The target was a DUF4440 domain-containing protein from Bacteroidota. The site examined here was a surface made of strands, neighbouring loops and part of a helix. Every structure and binding outcome below came from computational prediction, and none was measured in an assay.

Target sequence: MKTILTIAAILFAFAAHAQTAAEKEILDLSKAKFRWQIERKVDSLADMFDDNLVFVHSNGMTSDKQKTLDGLRNGFPIYNTTDVKEASVRFFGKTAVLIGQAYFELTMNNARSSYNLVYTEVYQKTGKKWKLIVRQAASLPPSPTK

Starting binder, an 87-residue minibinder: DDDDDDGNDAADDARLAELQRRMDALQELHDAASRRLERVEAAGGGGANEAEAARLRQTQLDIFDQMFQVYSPEYLRLMRKKRRREQ

Modelled complex:
């Protein structure tokens, strides 16, 4: 009886460690994505974007992989800063769903503005590599006025 | 690389200039909203001022949305064609 309980405890600890490592991998990839957006590392972003990526902007308009990369290549937008406040990851088989909140400072056509966005990033594992397949963002609503 | 040689550079340049004028008009509206927002926020907190600031921030987001609509595959193609001719 003690031997069975010891083996079960070891298996639980190993499984919990593996899930934490997988969560860290997705969190690190998401943070790297924001760094690459600021640094305009278009080839790095192209490598992590799925060929069928849907990038949903806060206005509801969508961009495919090519438009998203062309925008970054041409500074439309320029990502000045990104300050991630929260992020969490859930797994559904080979799909990872990240929900996060960050402050973005962007410049578009010489107009600079700050956004407080809640975003969803959906990653899919193909082989040994995670690729971004969907990203959507929404602005946080204005503070309620009493 | 794709080569969009249709031989109608004057029409392409006129279309690009129109899209650029739309972008510049949107930038002016954004700048105006930013100036109002700065004044409203400098006046300090209060129910009416916070509601106006929220409305102005929403206006700025709507303007960014419109800017991104102008920033289309056609706009990018026309910009690349003009850039290649000027090299």
């Amino acid at each position: 009886m003690k031997t069975i309980l010891t083996i079960a405890a070891i298996l639980f600890a190993f499984a919990a460690h593996a899930q934490t490592a997988a969560e860290k991998e997705i969190l690190d990839l998401s943070k790297a994505k924001f760094r690459w957006q600021i640094e305009r590392k278009v080839d790095s972003l192209a490598d992590m974007f799925d060929d069928n990526l849907v990038f949903v902007h806060s206005n509801g308009m969508t961009s495919d992989k090519q438009k998203t990369l062309d925008g970054l290549r041409n500074g439309f937008p320029i990502y000045n800063t990104t300050d991630v406040k929260e992020a969490s990851v859930r797994f559904f088989g080979k799909t990872a769903v990240l929900i996060g909140q960050a402050y973005f400072e962007l410049t578009m056509n010489n107009a600079r503005s700050s956004y407080n966005l809640v975003y969803t990033e959906v990653y899919q594992k193909t082989g040994k590599k995670w690729k971004l397949i969907v990203r959507q963002a929404a602005s946080l609503p204005p503070s309620p006025t009493k | 690389d794709d080569d969009d040689d249709d031989g109608n550079d004057a029409a392409d340049d006129a279309r690009l200039a129109e899209l650029q004028r739309r972008m510049d008009a949107l930038q002016e509206l954004h700048d105006a909203a930013s100036r109002r927002l700065e004044r409203v926020e400098a006046a300090g907190g209060g129910g009416a001022n916070e509601a106006e600031a929220a409305r102005l921030r929403q206006t700025q987001l709507d303007i960014f949305d419109q800017m991104f609509q102008v920033y289309s595959p056609e706009y990018l193609r026309l910009m690349r064609k003009k850039r290649r001719r000027e090299q």

Each variant was built on the best design so far, the incumbent, and compared with it. All mutations were on the binder, and residues of the target are labelled as such.

## Variant 1

The mutations p.Glu50Leu and p.Leu61Arg both lay in helix 2. The starting design had no reliable pose, so neither old residue had contacts to assign. With the pair in place, predicted binding rose sharply, and this became the incumbent. Arg61 rested against target Tyr115, while Leu50 made no consistent contact. Arginine's long, flat-tipped side chain may have suited the aromatic ring, though an indirect contribution from Leu50 remained possible.

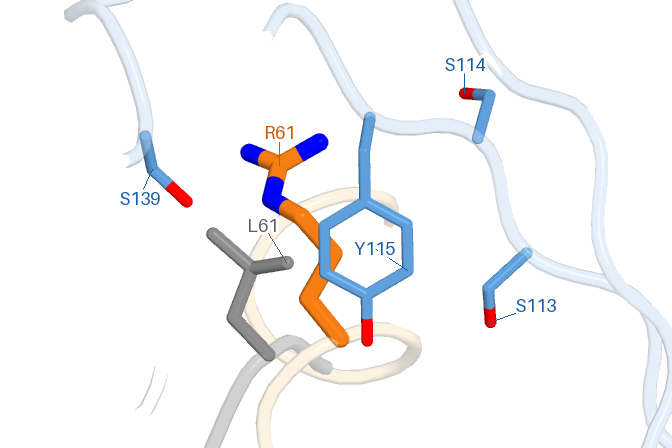
The p.Leu61Arg mutation near target Ser113, Ser114 and Tyr115, with the old side chain gray, the new one orange and target residues blue. In every panel, a dashed line is a polar contact in that particular model; some don't hold up in repeat predictions, and the text doesn't count them.

## Variant 2

This variant combined p.Gln27Ser, p.His30Asn and p.Phe64Gln. In helix 1, Gln27 had hydrogen-bonded to the target's Asn110 backbone, and His30 to its Arg112 backbone and Ser113. In helix 2, Phe64 had covered a patch including target Leu106, Met108 and Tyr115. Afterwards, the computed affinity was much lower. No dependable pose remained. Placing a polar amide on that largely hydrophobic patch was a plausible cause.

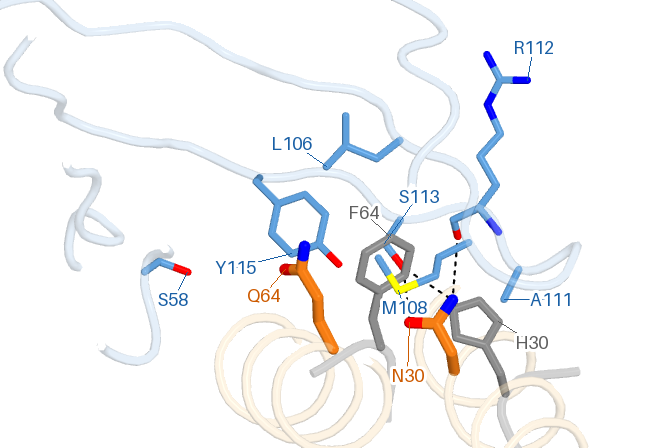
The p.Phe64Gln and p.His30Asn mutations beside target Leu106, Met108, Arg112 and Tyr115.

## Variant 3

Helix 2 received p.Gln60Asp and p.Asp65Tyr. Gln60 had bonded through its backbone to target Ser113, while Asp65 had touched target Asn59 and hydrogen-bonded to target Tyr115. Modelled binding went far down against the incumbent. The binder could no longer be placed with confidence. Tyrosine may have been too bulky for position 65, or aspartate, a poor helix former, may have unsettled position 60.

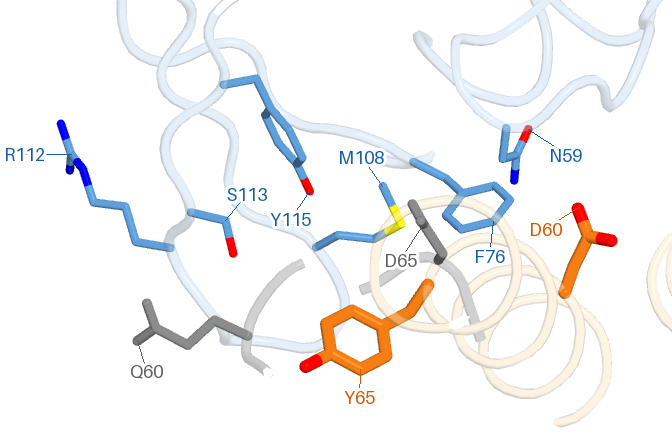
The p.Asp65Tyr and p.Gln60Asp mutations near target Asn59, Ser113 and Tyr115.

## Variant 4

Here p.Gln27Ser was joined by p.Phe64Leu and p.Gln69Glu. Gln27 had contacted target Asn110, Phe64 the hydrophobic patch, and Gln69 target Met61. The binder was expected to bind more tightly, and this became the incumbent.

Ser27 hydrogen-bonded to target Asn109, including its backbone, and binder Met23, Asp24 and Met67 also gained contacts with that residue. Leu64 lay on target Met108, Ala111, Ser113 and Tyr115. Glu69 kept the contact with target Met61, though Asp65 lost its hydrogen bond. Smaller side chains perhaps let the target's Asn109 loop settle closer, with leucine preserving the hydrophobic cover.

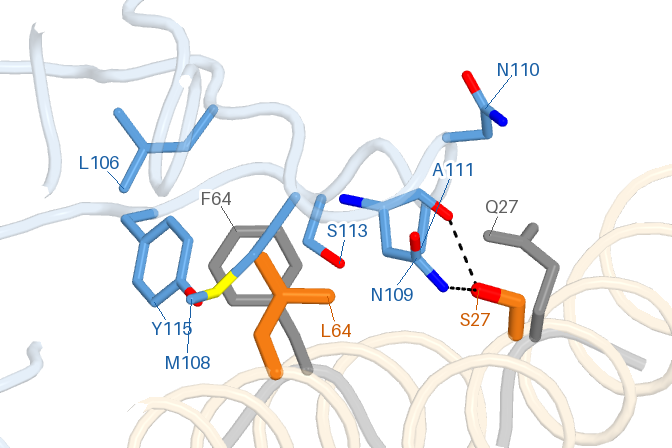
The p.Phe64Leu and p.Gln27Ser mutations beside target Met108, Asn109, Asn110 and Tyr115.

## Variant 5

The mutations were p.Met23Ala, p.Asp24Ala and p.Met67Val. All three old residues had touched target Asn109, with Met23 also reaching target Phe76, and Met67 target Met108 and Ala111. Predicted affinity showed a steep decline from the incumbent. No credible pose emerged. Shortening these side chains together probably removed both packing and hydrogen bonding around the loop.

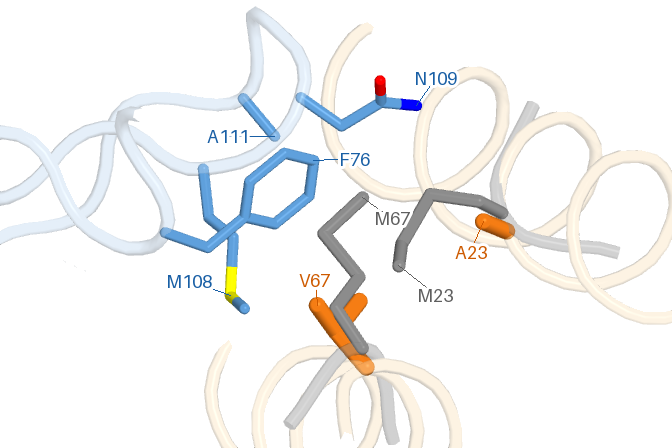
The p.Met67Val and p.Met23Ala mutations, laid onto the earlier design's pose, near target Phe76, Met108 and Asn109.

## Variant 6

This variant carried p.Arg61Ile, p.Leu64Arg and p.Arg83Gly. Arg61 had bonded to the target's Ser114 backbone and leaned on its Tyr115, Leu64 had occupied the hydrophobic patch, and Arg83 in helix 3 had grazed target Asn74. Introducing them gave a large decline in computed binding. The pose became uncertain. A charge on the patch was likely costly, and isoleucine could not supply a side-chain hydrogen bond.

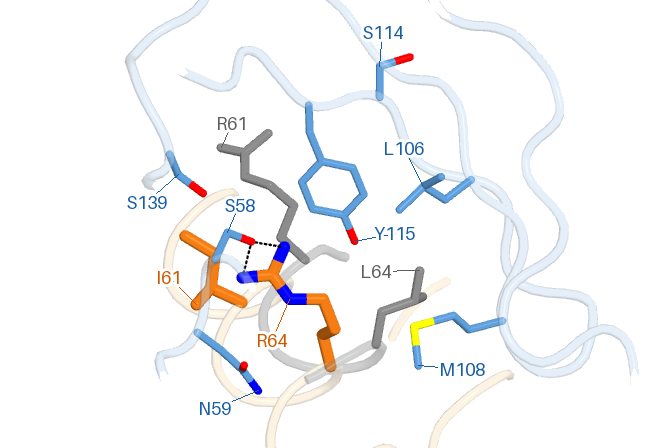
The p.Leu64Arg and p.Arg61Ile mutations near target Leu106, Met108, Ser114 and Tyr115.

## Variant 7

Next came p.Asp9Pro, p.His30Asn and p.Met79Leu. Only His30 had made steady contacts, with target Ala111, Arg112 and Ser113. With these in place, predicted binding fell. Asn30 kept the bond to the target's Arg112 backbone but lost the packing there and the bond to target Ser113, as did Gln60 its own bond to that serine. Leu79 brushed target Asn74, and Pro9 stayed clear. Asparagine seemed too small to replace the histidine ring.

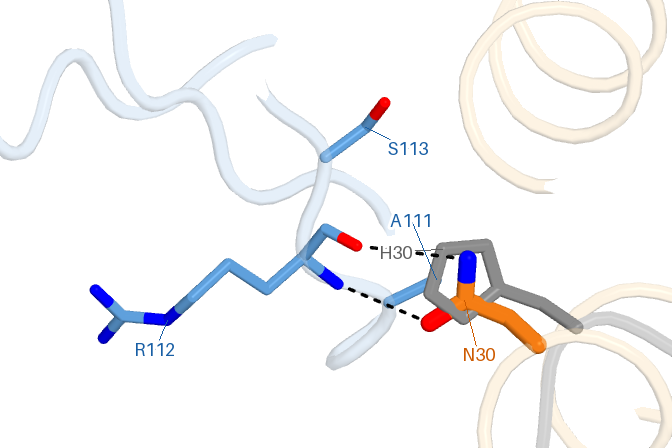
The p.His30Asn mutation beside target Ala111, Arg112 and Ser113.

## Variant 8

This variant paired p.Met23Arg with p.Arg61Ser. Met23 had touched target Phe76 and Asn109, and Arg61 target Ser114 and Tyr115. The modelled affinity came out lower. Arg23 retained only packing on target Asn109, and Ser61 only packing on target Tyr115. Other contacts shuffled, with Asp65 regaining its hydrogen bond and Tyr71 losing one. Serine probably lacked the reach for the target backbone, and arginine may have been a poor substitute for methionine beside the phenyl ring.

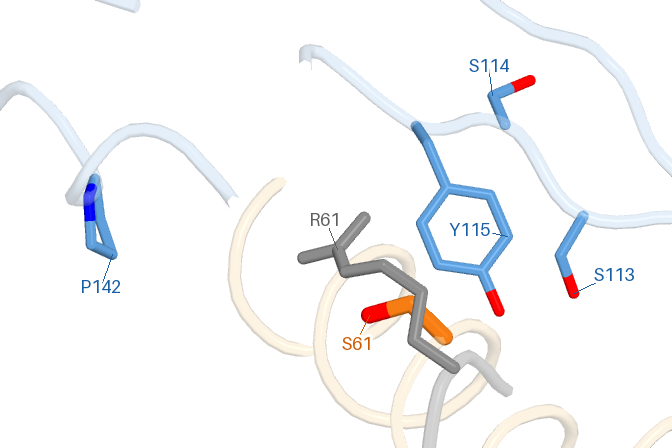
The p.Arg61Ser mutation near target Ser114, Tyr115 and Pro142.

## Variant 9

The mutations were p.Met67Asn and p.Leu76Met. Met67 had spanned target Met108, Asn109 and Ala111, and Leu76 in helix 3 had rested on target Asp70. Binding was predicted to be far down against the incumbent. Asn67 reached only target Met108, Met76 skimmed target Asn74, and Leu64 lost target Ala111. A short polar residue at 67 likely left the hydrophobic contact incomplete.

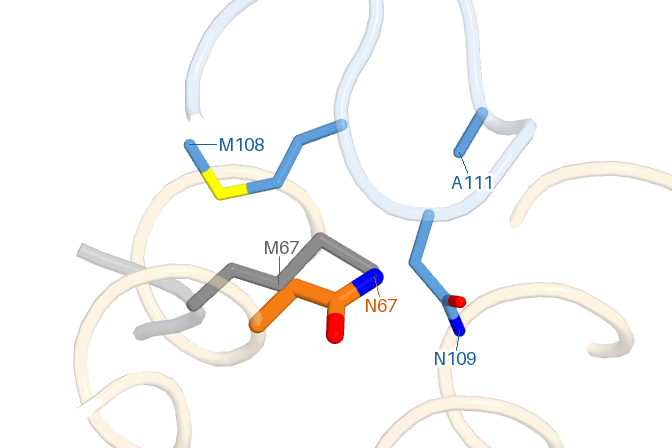
The p.Met67Asn mutation beside target Met108, Asn109 and Ala111.

## Variant 10

This variant combined p.Arg61Met, p.Tyr71Gly and p.Leu76Met. Arg61 had engaged target Ser114 and Tyr115, and Leu76 target Asp70. Tyr71 had packed against target Gly71, Phe76 and Met108 and hydrogen-bonded to target Asp70 and Asn74. The binder was expected to bind less tightly.

The pose shifted. Binder Met61 packed on target Tyr115 and bonded to it through the backbone, the new glycine hardly touched target Phe76, and Met76 spread over target Asp70, Gly71, Asn74 and Phe76. The methionine at 76 may have only partly made up for the missing tyrosine.

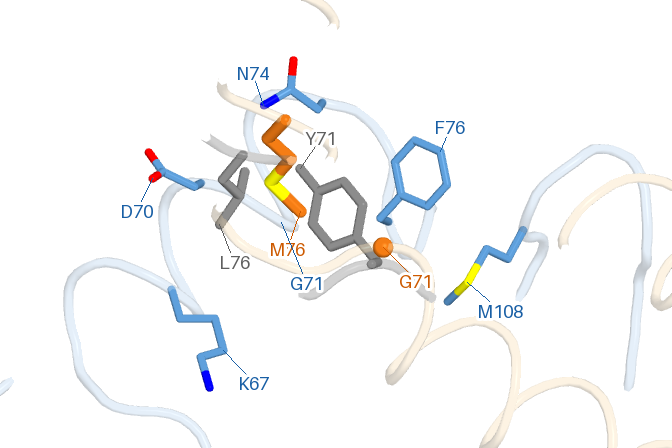
The p.Tyr71Gly and p.Leu76Met mutations near target Asp70, Gly71, Asn74 and Phe76.

## Variant 11

Helix 2 took p.Phe68Asn and p.Tyr71Asn. Phe68 had lain on target Pro77 and Met108, and Tyr71 had bridged the target's helix and its Phe76 and Met108. Computed affinity showed a large decline. Asn68 touched only target Met108 and Asn71 only target Phe76, while Asp24 and Glu69 lost their contacts. Small amides apparently could not cover the surface the two rings had buried.

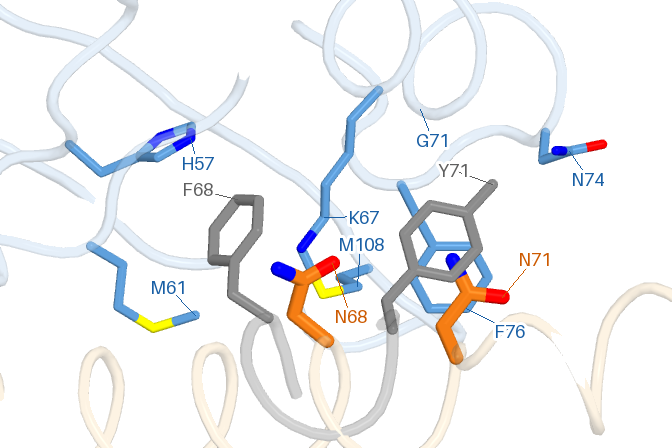
The p.Tyr71Asn and p.Phe68Asn mutations near target Asn74, Phe76 and Met108.

## Variant 12

The mutations were p.Gln60Leu, p.Ser72Lys and p.Met79Pro. Of the old residues, only Gln60 had held the target, through its backbone bond to target Ser113. Introducing them gave a decline in predicted binding. Leu60 kept that bond, and Lys72 and Pro79 made no lasting contact. Arg61 and Leu64 gained some packing, but Leu64 lost target Met108 and Tyr71 lost target Asp70 and Gly71. Proline may have distorted helix 3, though the contacts did not settle the cause.

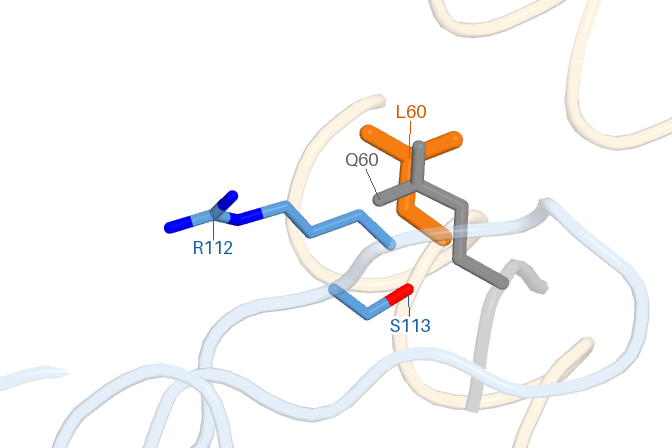
The p.Gln60Leu mutation beside target Arg112 and Ser113.

## Variant 13

Helix 2 received p.Gln60Lys, p.Met67Ile and p.Pro73Arg. Gln60 had bonded to target Ser113, Met67 had touched target Met108, Asn109 and Ala111, and Pro73 had no steady partner. With these in place, modelled binding rose greatly, and this became the incumbent.

Lys60 kept the backbone bond, Ile67 packed on target Met108 and Asn109, and Arg73 reached target Met61. Gln20 gained a hydrogen bond to target Asn109, and Arg61 and Leu64 extended their packing, although Met23 and Tyr71 each gave up a contact. Isoleucine kept position 67 hydrophobic, and removing proline may have steadied the helix, but no mutation could be credited alone.

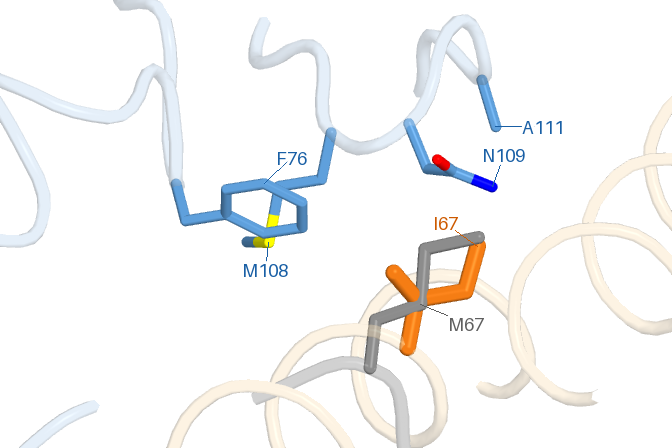
The p.Met67Ile mutation near target Phe76, Met108 and Asn109.

## Variant 14

This variant carried p.Gln20Glu, p.Ser27Ile and p.Arg57Asn. Gln20 and Ser27 had hydrogen-bonded to target Asn109, and Arg57 had rested on target Lys146. The predicted affinity was much lower. Glu20 and Asn57 had no steady partners, Ile27 merely packed on target Asn109, and Met23 and Asp24 lost their bonds to it. Branched isoleucine, lacking a hydroxyl, probably crowded the loop and broke up the network.

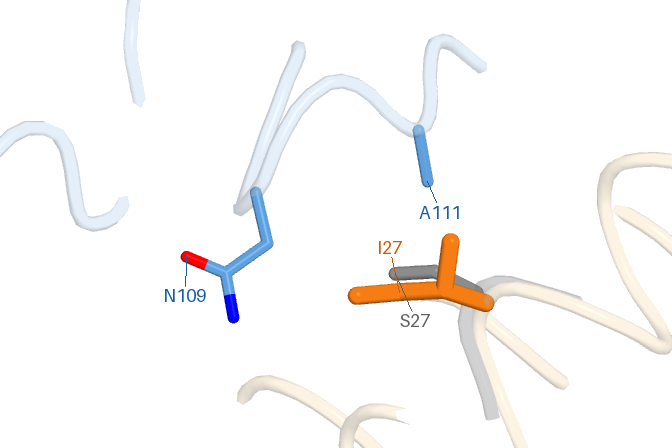
The p.Ser27Ile mutation beside target Asn109 and Ala111.

## Variant 15

The mutations were p.Asp24Leu, p.Lys60Leu and p.Ser72Tyr. Asp24 had hydrogen-bonded to target Asn109 and Lys60 to target Ser113, while Ser72 had grazed target Met61. Computed binding went far down against the incumbent. Leu24 scarcely met target Asn109, Gln20 lost its bond there, and Leu60 kept the backbone bond. Tyr72 packed on target Lys67 and Gly71 and bonded to the target's Phe76 backbone. These new contacts seemingly could not offset the weakened polar network.

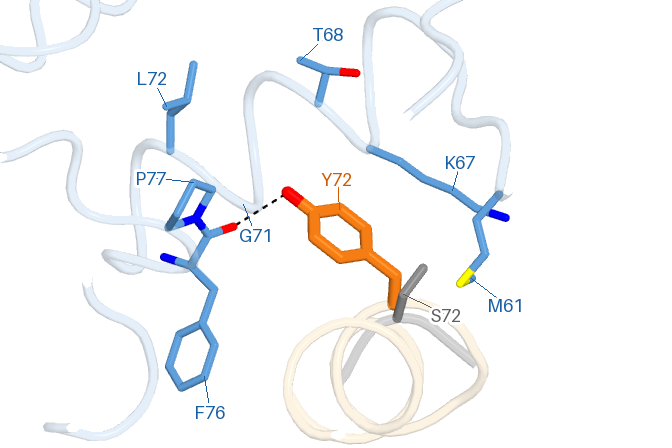
The p.Ser72Tyr mutation near target Lys67, Gly71 and Phe76.

## Variant 16

This variant combined p.Arg61Phe, p.Ile67Tyr and p.Arg83Gln. Arg61 had engaged target Ser114 and Tyr115, Ile67 had packed on target Met108 and Asn109, and Arg83 had hydrogen-bonded to target Asn74. The binder was expected to bind far less tightly. No trustworthy pose was found. Tyrosine may have overfilled position 67, and phenylalanine could not reproduce arginine's hydrogen bond.

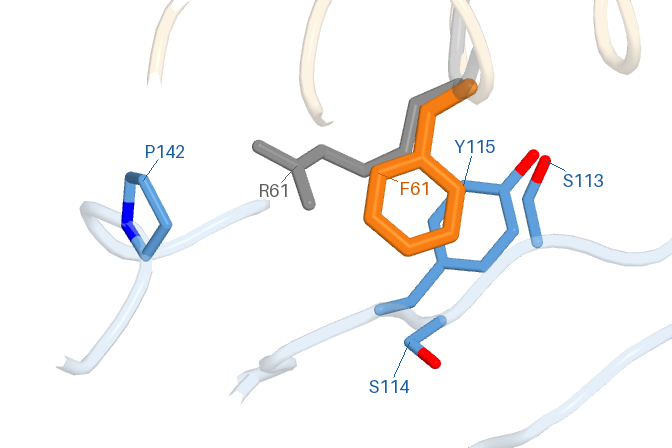
The p.Arg61Phe mutation, laid onto the earlier design's pose, near target Ser114 and Tyr115.

## Variant 17

Here p.Gln20Leu was paired with p.Phe68Leu. Gln20 had hydrogen-bonded to target Asn109, and Phe68 had lain on target His57 and Met108. Predicted affinity declined from the incumbent. Leu20 made no consistent contact, whereas Leu68 kept both partners and added target Met61. The lost hydrogen bond was the more visible explanation, though the aromatic ring may also have mattered.

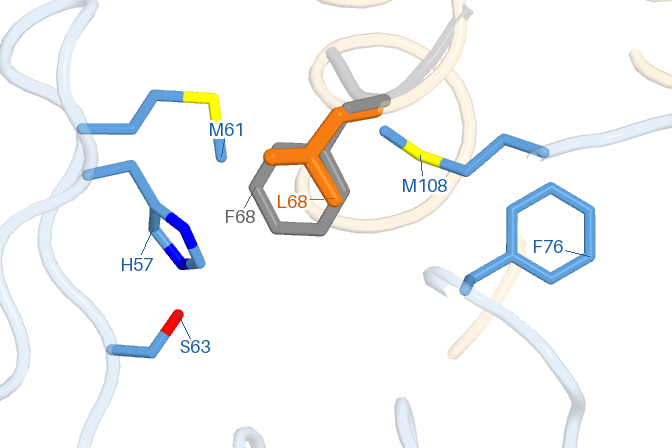
The p.Phe68Leu mutation near target His57, Met61 and Met108.

## The overall best design

Variant 13, which also carried the mutations of variants 1 and 4, was the best design. It had a confidently modelled interface and far stronger predicted binding than the start.

Final sequence: DDDDDDGNDAADDARLAELQRRMDALSELHDAASRRLERVEAAGGGGANLAEAARLRQTKRDILDQIFEVYSREYLRLMRKKRRREQ

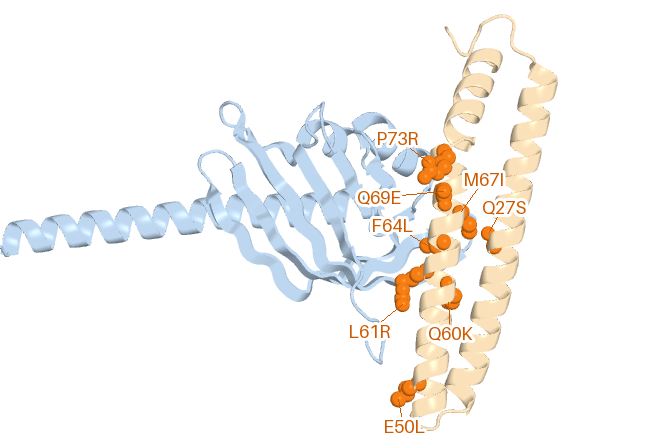
The whole final complex, with the target pale blue, the binder pale orange and side chains that differ from the start as orange spheres.

The predictions favored a hydrophobic centre on helix 2, with Leu64, Ile67 and Phe68 around target Met108 and Tyr71 against target Phe76 and Asn74. Beside it, they favored polar Gln20, Asp24 and a small Ser27 bonding to target Asn109, with Met23 on target Phe76. His30 and Arg61 supplied side chains able both to pack and to hydrogen-bond along target Arg112 to Tyr115. At the edges, Asp65 bonded to target Tyr115, Arg73 met target Met61, Arg80 formed a salt bridge with target Asp70, and Arg83 bonded to target Asn74.

Since mutations always came in groups, individual preferences remained inferences. The predictions argued against polar or charged residues at 64, 67 and 68, hydrophobic replacements at 20, 24 and 27, shrinking His30 or Tyr71, and giving up Arg61.